User: The target is a bacterial uridine kinase: MDSINQPFVIGIGGGTGSGKTYIAKQLQKIDPSKIILISHDHYYKDRSDIPLEDRKKINYDEPAAIDGDLFAKQMLALKSGHSIDMPLYDFSTHTRQNTTQKVKPAPVIIIEGILILTDKRIRDLLDLTIFVEADPDIRLARRLERDIGERDRSFEESINQYLISAQPMHDKYVEPGKDEADIIINNNRTIEELEDALETIRARILEVLENSN

The starting design is a 63-residue minibinder: DPEERFEFVFSQLSEPNQELIYRLYRLIAKKSKDDGLSEEEVFEMMEIVAEIFLGFQRERRRR

Here is the predicted structure of the unmutated complex.
Amino acid sequence: MDSINQPFVIGIGGGTGSGKTYIAKQLQKIDPSKIILISHDHYYKDRSDIPLEDRKKINYDEPAAIDGDLFAKQMLALKSGHSIDMPLYDFSTHTRQNTTQKVKPAPVIIIEGILILTDKRIRDLLDLTIFVEADPDIRLARRLERDIGERDRSFEESINQYLISAQPMHDKYVEPGKDEADIIINNNRTIEELEDALETIRARILEVLENSN
Amino acid sequence: DPEERFEFVFSQLSEPNQELIYRLYRLIAKKSKDDGLSEEEVFEMMEIVAEIFLGFQRERRRR
């Protein structure tokens, strides 16, 4: 039997502050009943074995911080038509929650995260790879707005983590994923440019959904 | 003088980056009022951010 009903998997990479999560959510809204969204950020390793002050010092911007084996196993299971028990991560405590979320496969699976393109097991599952790029100063501005305004983080915490961890790790692990992309979205300046880039992706998703009945 | 240092760096930023910095200033100033930070402390923070933006701006010109 061919894989005519196999889920279509979209990967969305890009640096912190690029807008990749916003874009992923906009694409899911095309048909929330047939499109599922998986955030790679829930797959950080559980480090509840050490105190919070030590967890804050972990480099969360490198691949070693991710439970890569669990993520690869679960994404393969979803693409193979099997449900998963997705971990839930508490970003305020930097721990994995005791509960999981049951996730059923859907005709379209969107996977998004800054480090998803570093793992060949994940790249091999992707039917469409999207990289969302933005200039480093724009990404920094967006991250600071989120951390300070939405997440009530101190300025010192935010800027130190960015300079010590996020930016160097972006250059090392995130930016190279652009070479793996089928589509590159530049998200620097205007909503109009973003909407134009999204129209091609929307058309592809709608085509997939039409053929998946 | 923290305000003078910030304004010196700010004036060197491109217009789009000045808009970004101004937006961040409003956010930080609002939060600092709640946190009891002085206006001087706010300008010290803004100088740090503006210097980082200026560095990225200069790197783009090299391309």

Where do they meet?

Expert: All structures and outcomes here come from computational prediction, with nothing measured. The binder's second and third helices lie across a mostly helical site. Binder Leu20, Leu24, Leu27, Ile28, Met45, Ile48, Val49, Ile52 and Phe53 cover a hydrophobic patch that includes target Ile138, Leu140, Ala141, Leu144, Ile148 and Phe155.

Acidic target residues border this patch. Binder Arg60 forms salt bridges with Asp135 and Asp137, binder Arg23 with Glu145, and binder Lys31 with Asp152. Each variant carries a binder mutation and is compared with the reference, the best design up to that point.

User: For predicted binding, is the Ile48Arg variant an upgrade or a downgrade?

Expert: A downgrade, so Ile48 stays. In the third helix, isoleucine rests against target Phe155. Arginine gives that up for a hydrogen bond to target Asn160, and binder Val49 loses touch with target Leu144. The new polar contact apparently does not repay the lost hydrophobic packing.

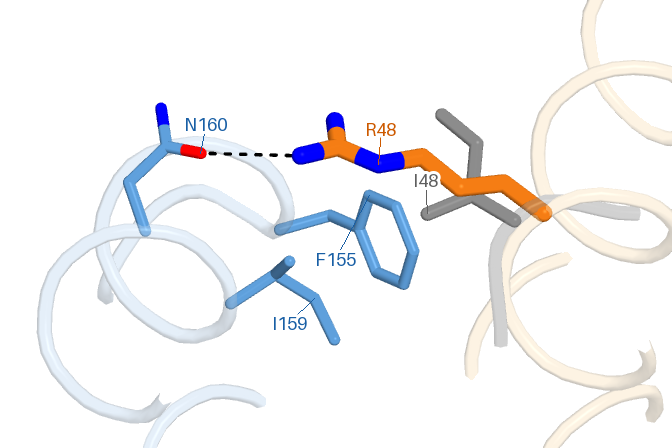
Ile48Arg, with the old side chain in gray, the new one in orange, and target Phe155, Ile159 and Asn160 in blue. In every panel, a dashed line is a polar contact in that particular model; the text goes by what most predictions agree on, which may be fewer bonds.

User: If Tyr22Arg is the only difference from the reference, does predicted binding remain the same?

Expert: No, it is predicted to increase, and this variant becomes the reference. Neither residue at this second-helix position makes a lasting contact with the target, so the contacts do not explain the gain. Added positive charge may suit the acidic site.

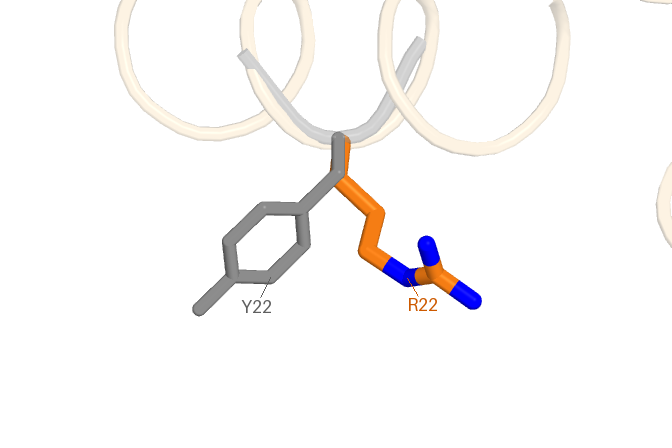
Tyr22Arg, with no target residue near enough to draw.

User: What's the verdict on Asn17Tyr?

Expert: Unfavourable, with weaker predicted binding. Asn17, in the second helix, hydrogen-bonds to target Asp137. Tyrosine bonds to target Asp135 instead and leans on Asp137 and Ile138, while binder Val49 and Phe53 lose contact with target Leu144 and Leu140, respectively. Accommodating the ring may disturb the central packing.

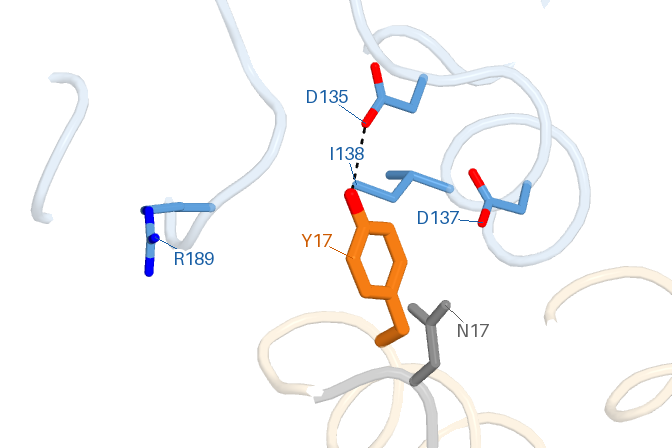
Asn17Tyr beside target Asp135, Asp137, Ile138 and Arg189.

User: How does Ile28Val compare with the reference in predicted affinity?

Expert: It falls short. Valine still reaches target Phe155 from the second helix, but binder Leu27 loses target Gly149, and the contact with target Ile159 passes from binder Ile52 to Val49. Isoleucine's extra carbon probably helps the surrounding side chains fit.

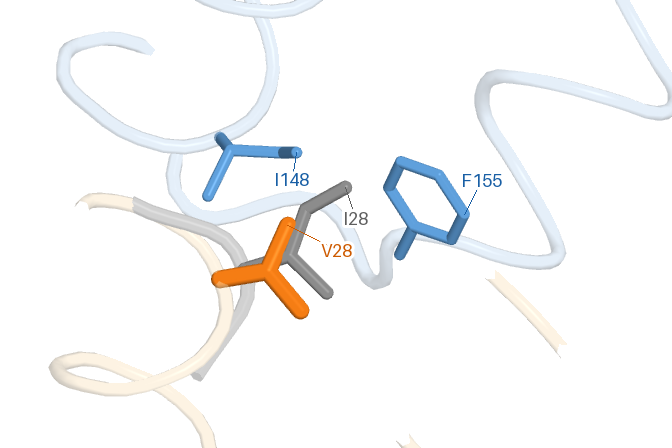
Ile28Val beside target Ile148 and Phe155.

User: Is Pro16Asp an upgrade or a downgrade?

Expert: Neither; it is predicted to be a sideways move, so Pro16 stays. Neither proline nor aspartate engages the target steadily from this spot early in the second helix, which fits the lack of change.

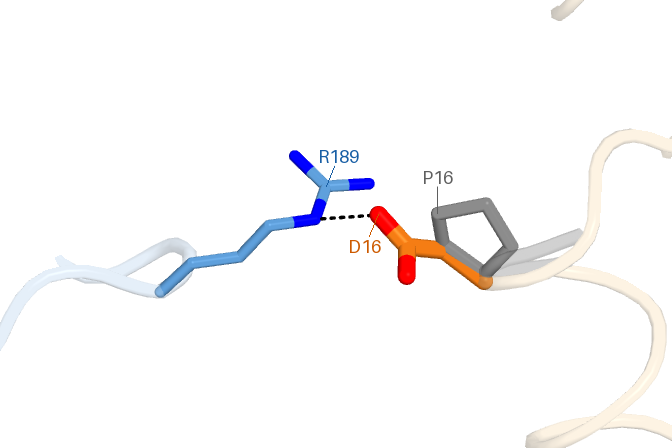
Pro16Asp with target Arg189.

User: With Arg60Met as the only change, does modelled binding stay the same?

Expert: No, it is expected to decrease. Arg60, in the third helix, forms a salt bridge with target Asp137. Methionine touches target Asp135 but has no charge to offer either aspartate, which is the likely cost. Binder Phe56 gains contact with target Leu140, while binder Val49 loses target Leu144.

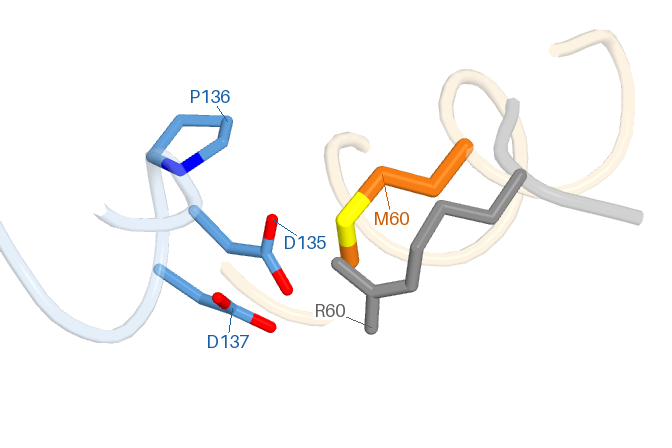
Arg60Met beside target Asp135, Pro136 and Asp137.

User: What's the verdict on Asp34Lys?

Expert: Favourable: predicted binding improves, and Lys34 joins Arg22 in the reference. Aspartate at this second-helix position has no stable target contact, and lysine only grazes target Asp152. With so little direct contact, the gain may come from removing a negative charge near that acidic residue.

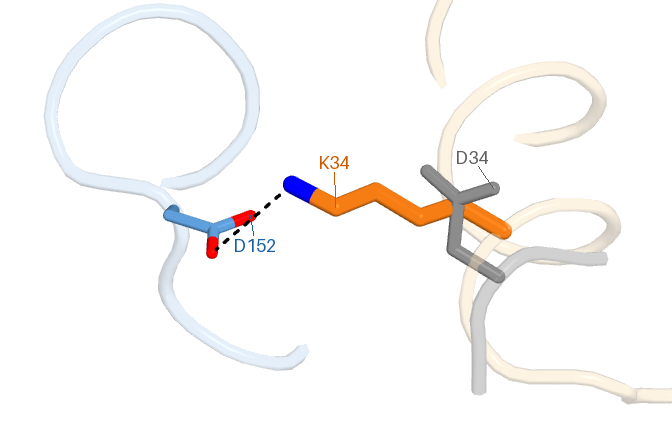
Asp34Lys with target Asp152.

User: How does the computed affinity of Val49Met compare with the new reference?

Expert: It falls short. Both side chains reach from the third helix to target Leu144 and Phe155, but with methionine, binder Ile52 loses target Leu140. The longer, more flexible chain may fit this space less neatly, despite being hydrophobic.

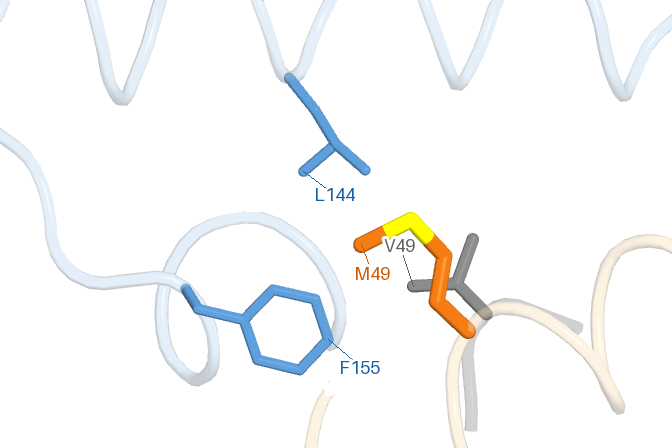
Val49Met beside target Leu144 and Phe155.

User: Is Lys34Leu an upgrade or a downgrade?

Expert: A predicted downgrade, so Lys34 stays. Its glancing contact with target Asp152 disappears, and leucine finds no consistent partner. A hydrophobic side chain seems poorly suited to this charged edge of the site.

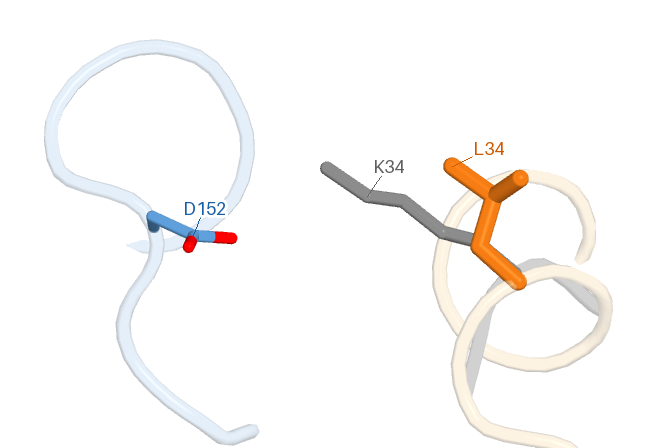
Lys34Leu with target Asp152.

User: If Lys31Asn is the only difference, does predicted binding hold steady?

Expert: No, it decreases in the model. Lys31, in the second helix, lies along target Ile148 and forms a salt bridge with target Asp152. The shorter, neutral asparagine keeps only the Ile148 contact, and binder Ile48 also parts from target Phe155. Lysine's reach and charge probably both matter.

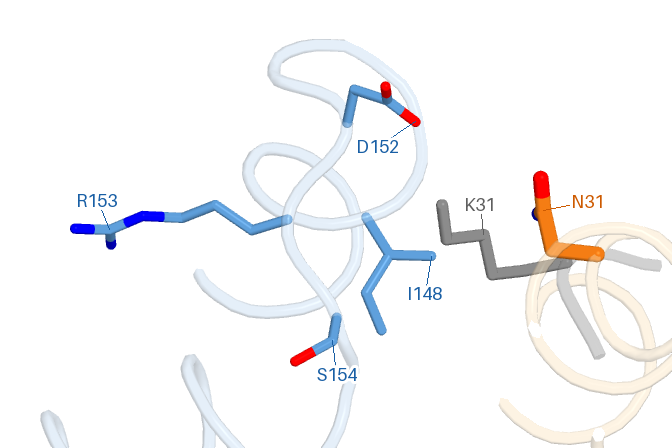
Lys31Asn beside target Ile148, Asp152, Arg153 and Ser154.

User: What's the verdict on Val49Asp?

Expert: Strongly unfavourable, with far weaker predicted binding. Valine nestles against target Leu144 and Phe155. With aspartate, the binder cannot be placed reliably on the target, so there are no new contacts to interpret. A likely cause is the cost of stripping water from a charged group to bury it among hydrophobic residues.

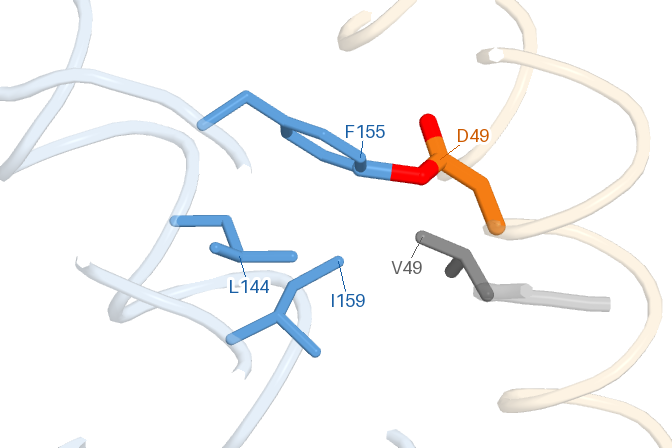
Val49Asp with target Leu144, Phe155 and Ile159.

User: I would like to know how Pro16Arg compares with the reference in predicted affinity.

Expert: It outperforms the reference and replaces it, keeping Arg22 and Lys34. Where proline has no regular partner, arginine lies against target Asp135 and Ile138 and forms salt bridges with Asp135 and Asp137. Binder Asn17 also settles against target Asp137, and binder Arg60 gains a salt bridge to target Asp135. Since aspartate here brings no gain, the benefit probably comes from arginine's length and positive charge more than from removing proline.

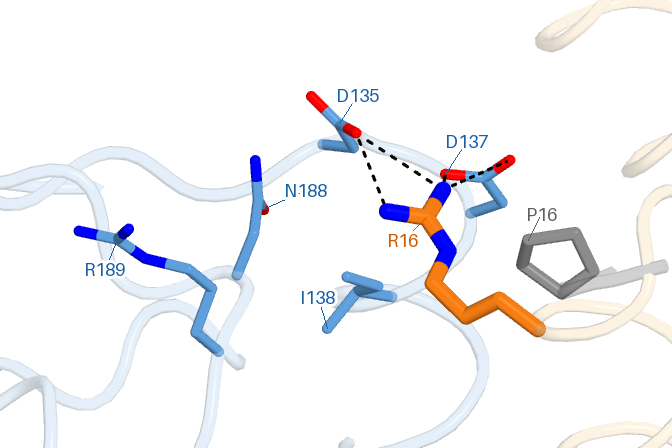
Pro16Arg beside target Asp135, Asp137, Ile138, Asn188 and Arg189.

User: For predicted binding, is Val49Leu an upgrade or a downgrade?

Expert: Neither; a sideways move, and Val49 stays. Leucine keeps the contacts with target Leu144 and Phe155, although binder Ile48 loses target Phe155 and binder Ile52 loses target Leu140. That last loss also occurs with methionine, so it cannot by itself explain methionine's poorer result. The position may prefer a branched hydrophobic side chain.

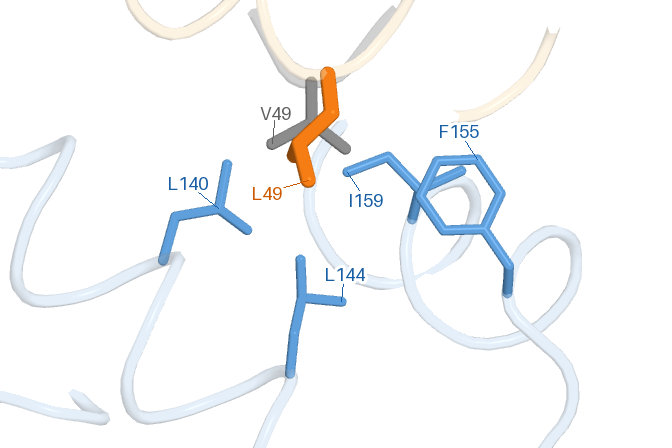
Val49Leu among target Leu140, Leu144, Phe155 and Ile159.

User: With only Phe6Tyr changed, does computed binding remain the same?

Expert: Yes, about the same, and Phe6 stays. Neither ring makes sustained contact with the target from the first helix. Binder Lys31 loses some packing against target Asp152, with no evident cost.

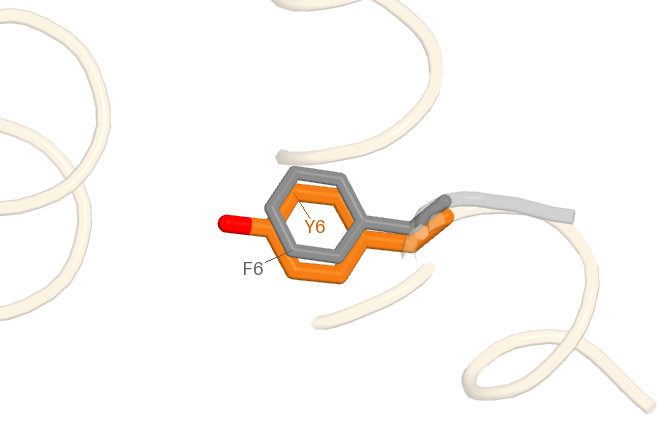
Phe6Tyr, with no target residue close enough to show.

User: What's the verdict on Leu20Tyr?

Expert: Unfavourable: predicted binding weakens. Leu20, in the second helix, covers target Ile138 and Ala141. Tyrosine keeps both and adds a hydrogen bond to target Arg142. Elsewhere, binder Leu24 and Phe56 gain contacts, but binder Asn17 and Lys31 lose their packing against target Asp137 and Asp152, respectively. The larger ring may shift the binder enough to outweigh its new bond.

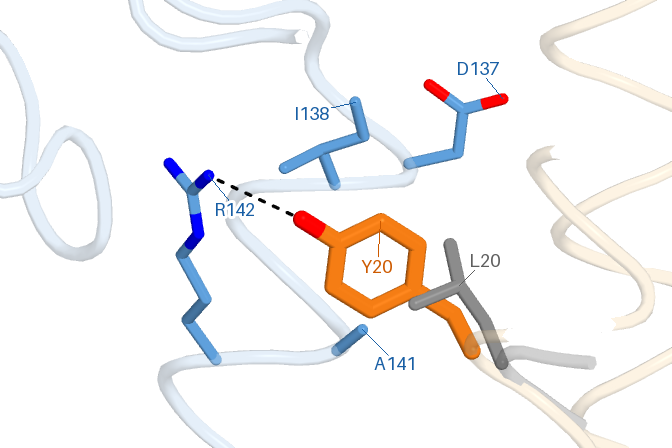
Leu20Tyr beside target Asp137, Ile138, Ala141 and Arg142.

User: How does Lys34Ser compare in expected affinity?

Expert: It matches the reference closely, so Lys34 stays. In the current reference, lysine forms a salt bridge with target Asp152, whereas serine has no persistent contact, so that bridge appears dispensable. Given that aspartate and leucine both fare worse than lysine, being polar without a negative charge may be what counts, although those comparisons come from designs lacking Arg16.

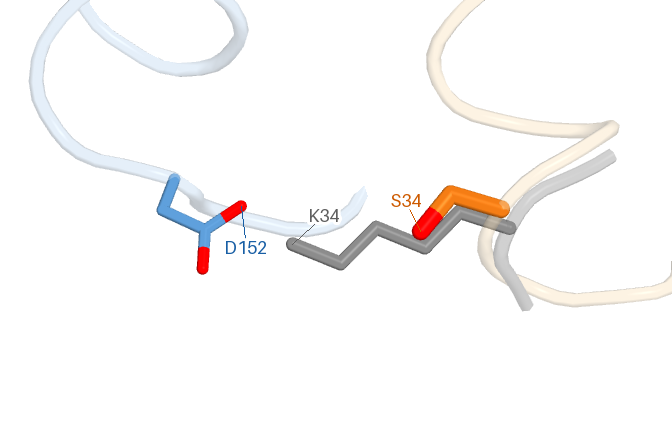
Lys34Ser with target Asp152.

User: Which design is best overall?

Expert: Tyr22Arg/Asp34Lys/Pro16Arg, which has a confidently modelled interface and is predicted to bind far better than the starting design. Its sequence is: DPEERFEFVFSQLSERNQELIRRLYRLIAKKSKKDGLSEEEVFEMMEIVAEIFLGFQRERRRR

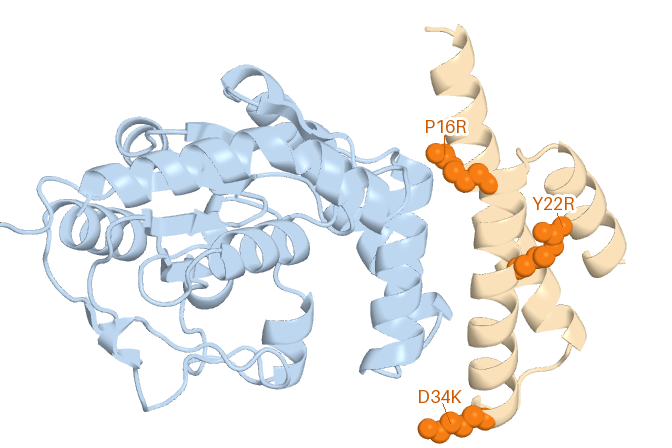
The final complex, with the target in pale blue, the binder in pale orange, and the Tyr22Arg/Asp34Lys/Pro16Arg side chains as orange spheres.

User: What does this target want from a binder?

Expert: The predictions favour a closely fitted hydrophobic centre with positive charge around it. In the centre, they favour binder Leu20 against target Ile138 and Ala141, binder Ile28 and Ile48 against target Phe155, and valine or leucine at binder position 49 against target Leu144 and Phe155. Binder Leu24, Leu27, Met45, Ile52, Phe53 and Phe56 complete that surface, though no variant tests them.

At the edges, they favour binder Arg16, Asn17 and Arg60 facing target Asp135 and Asp137, and binder Lys31 facing target Asp152. Binder Arg23, also untested, pairs with target Glu145. Lysine or serine suits binder position 34, and Arg22 helps without a steady contact.

The predictions argue against putting charge in the centre, above all aspartate at binder position 49, and against giving up the salt bridges of Lys31 or Arg60. They also disfavour shortening Ile28, methionine at 49, and aspartate or leucine at 34. Tyrosine at 17 or 20 and arginine at 48 each make a new hydrogen bond yet lower predicted binding, which suggests that preserving the existing fit matters more than adding such a bond.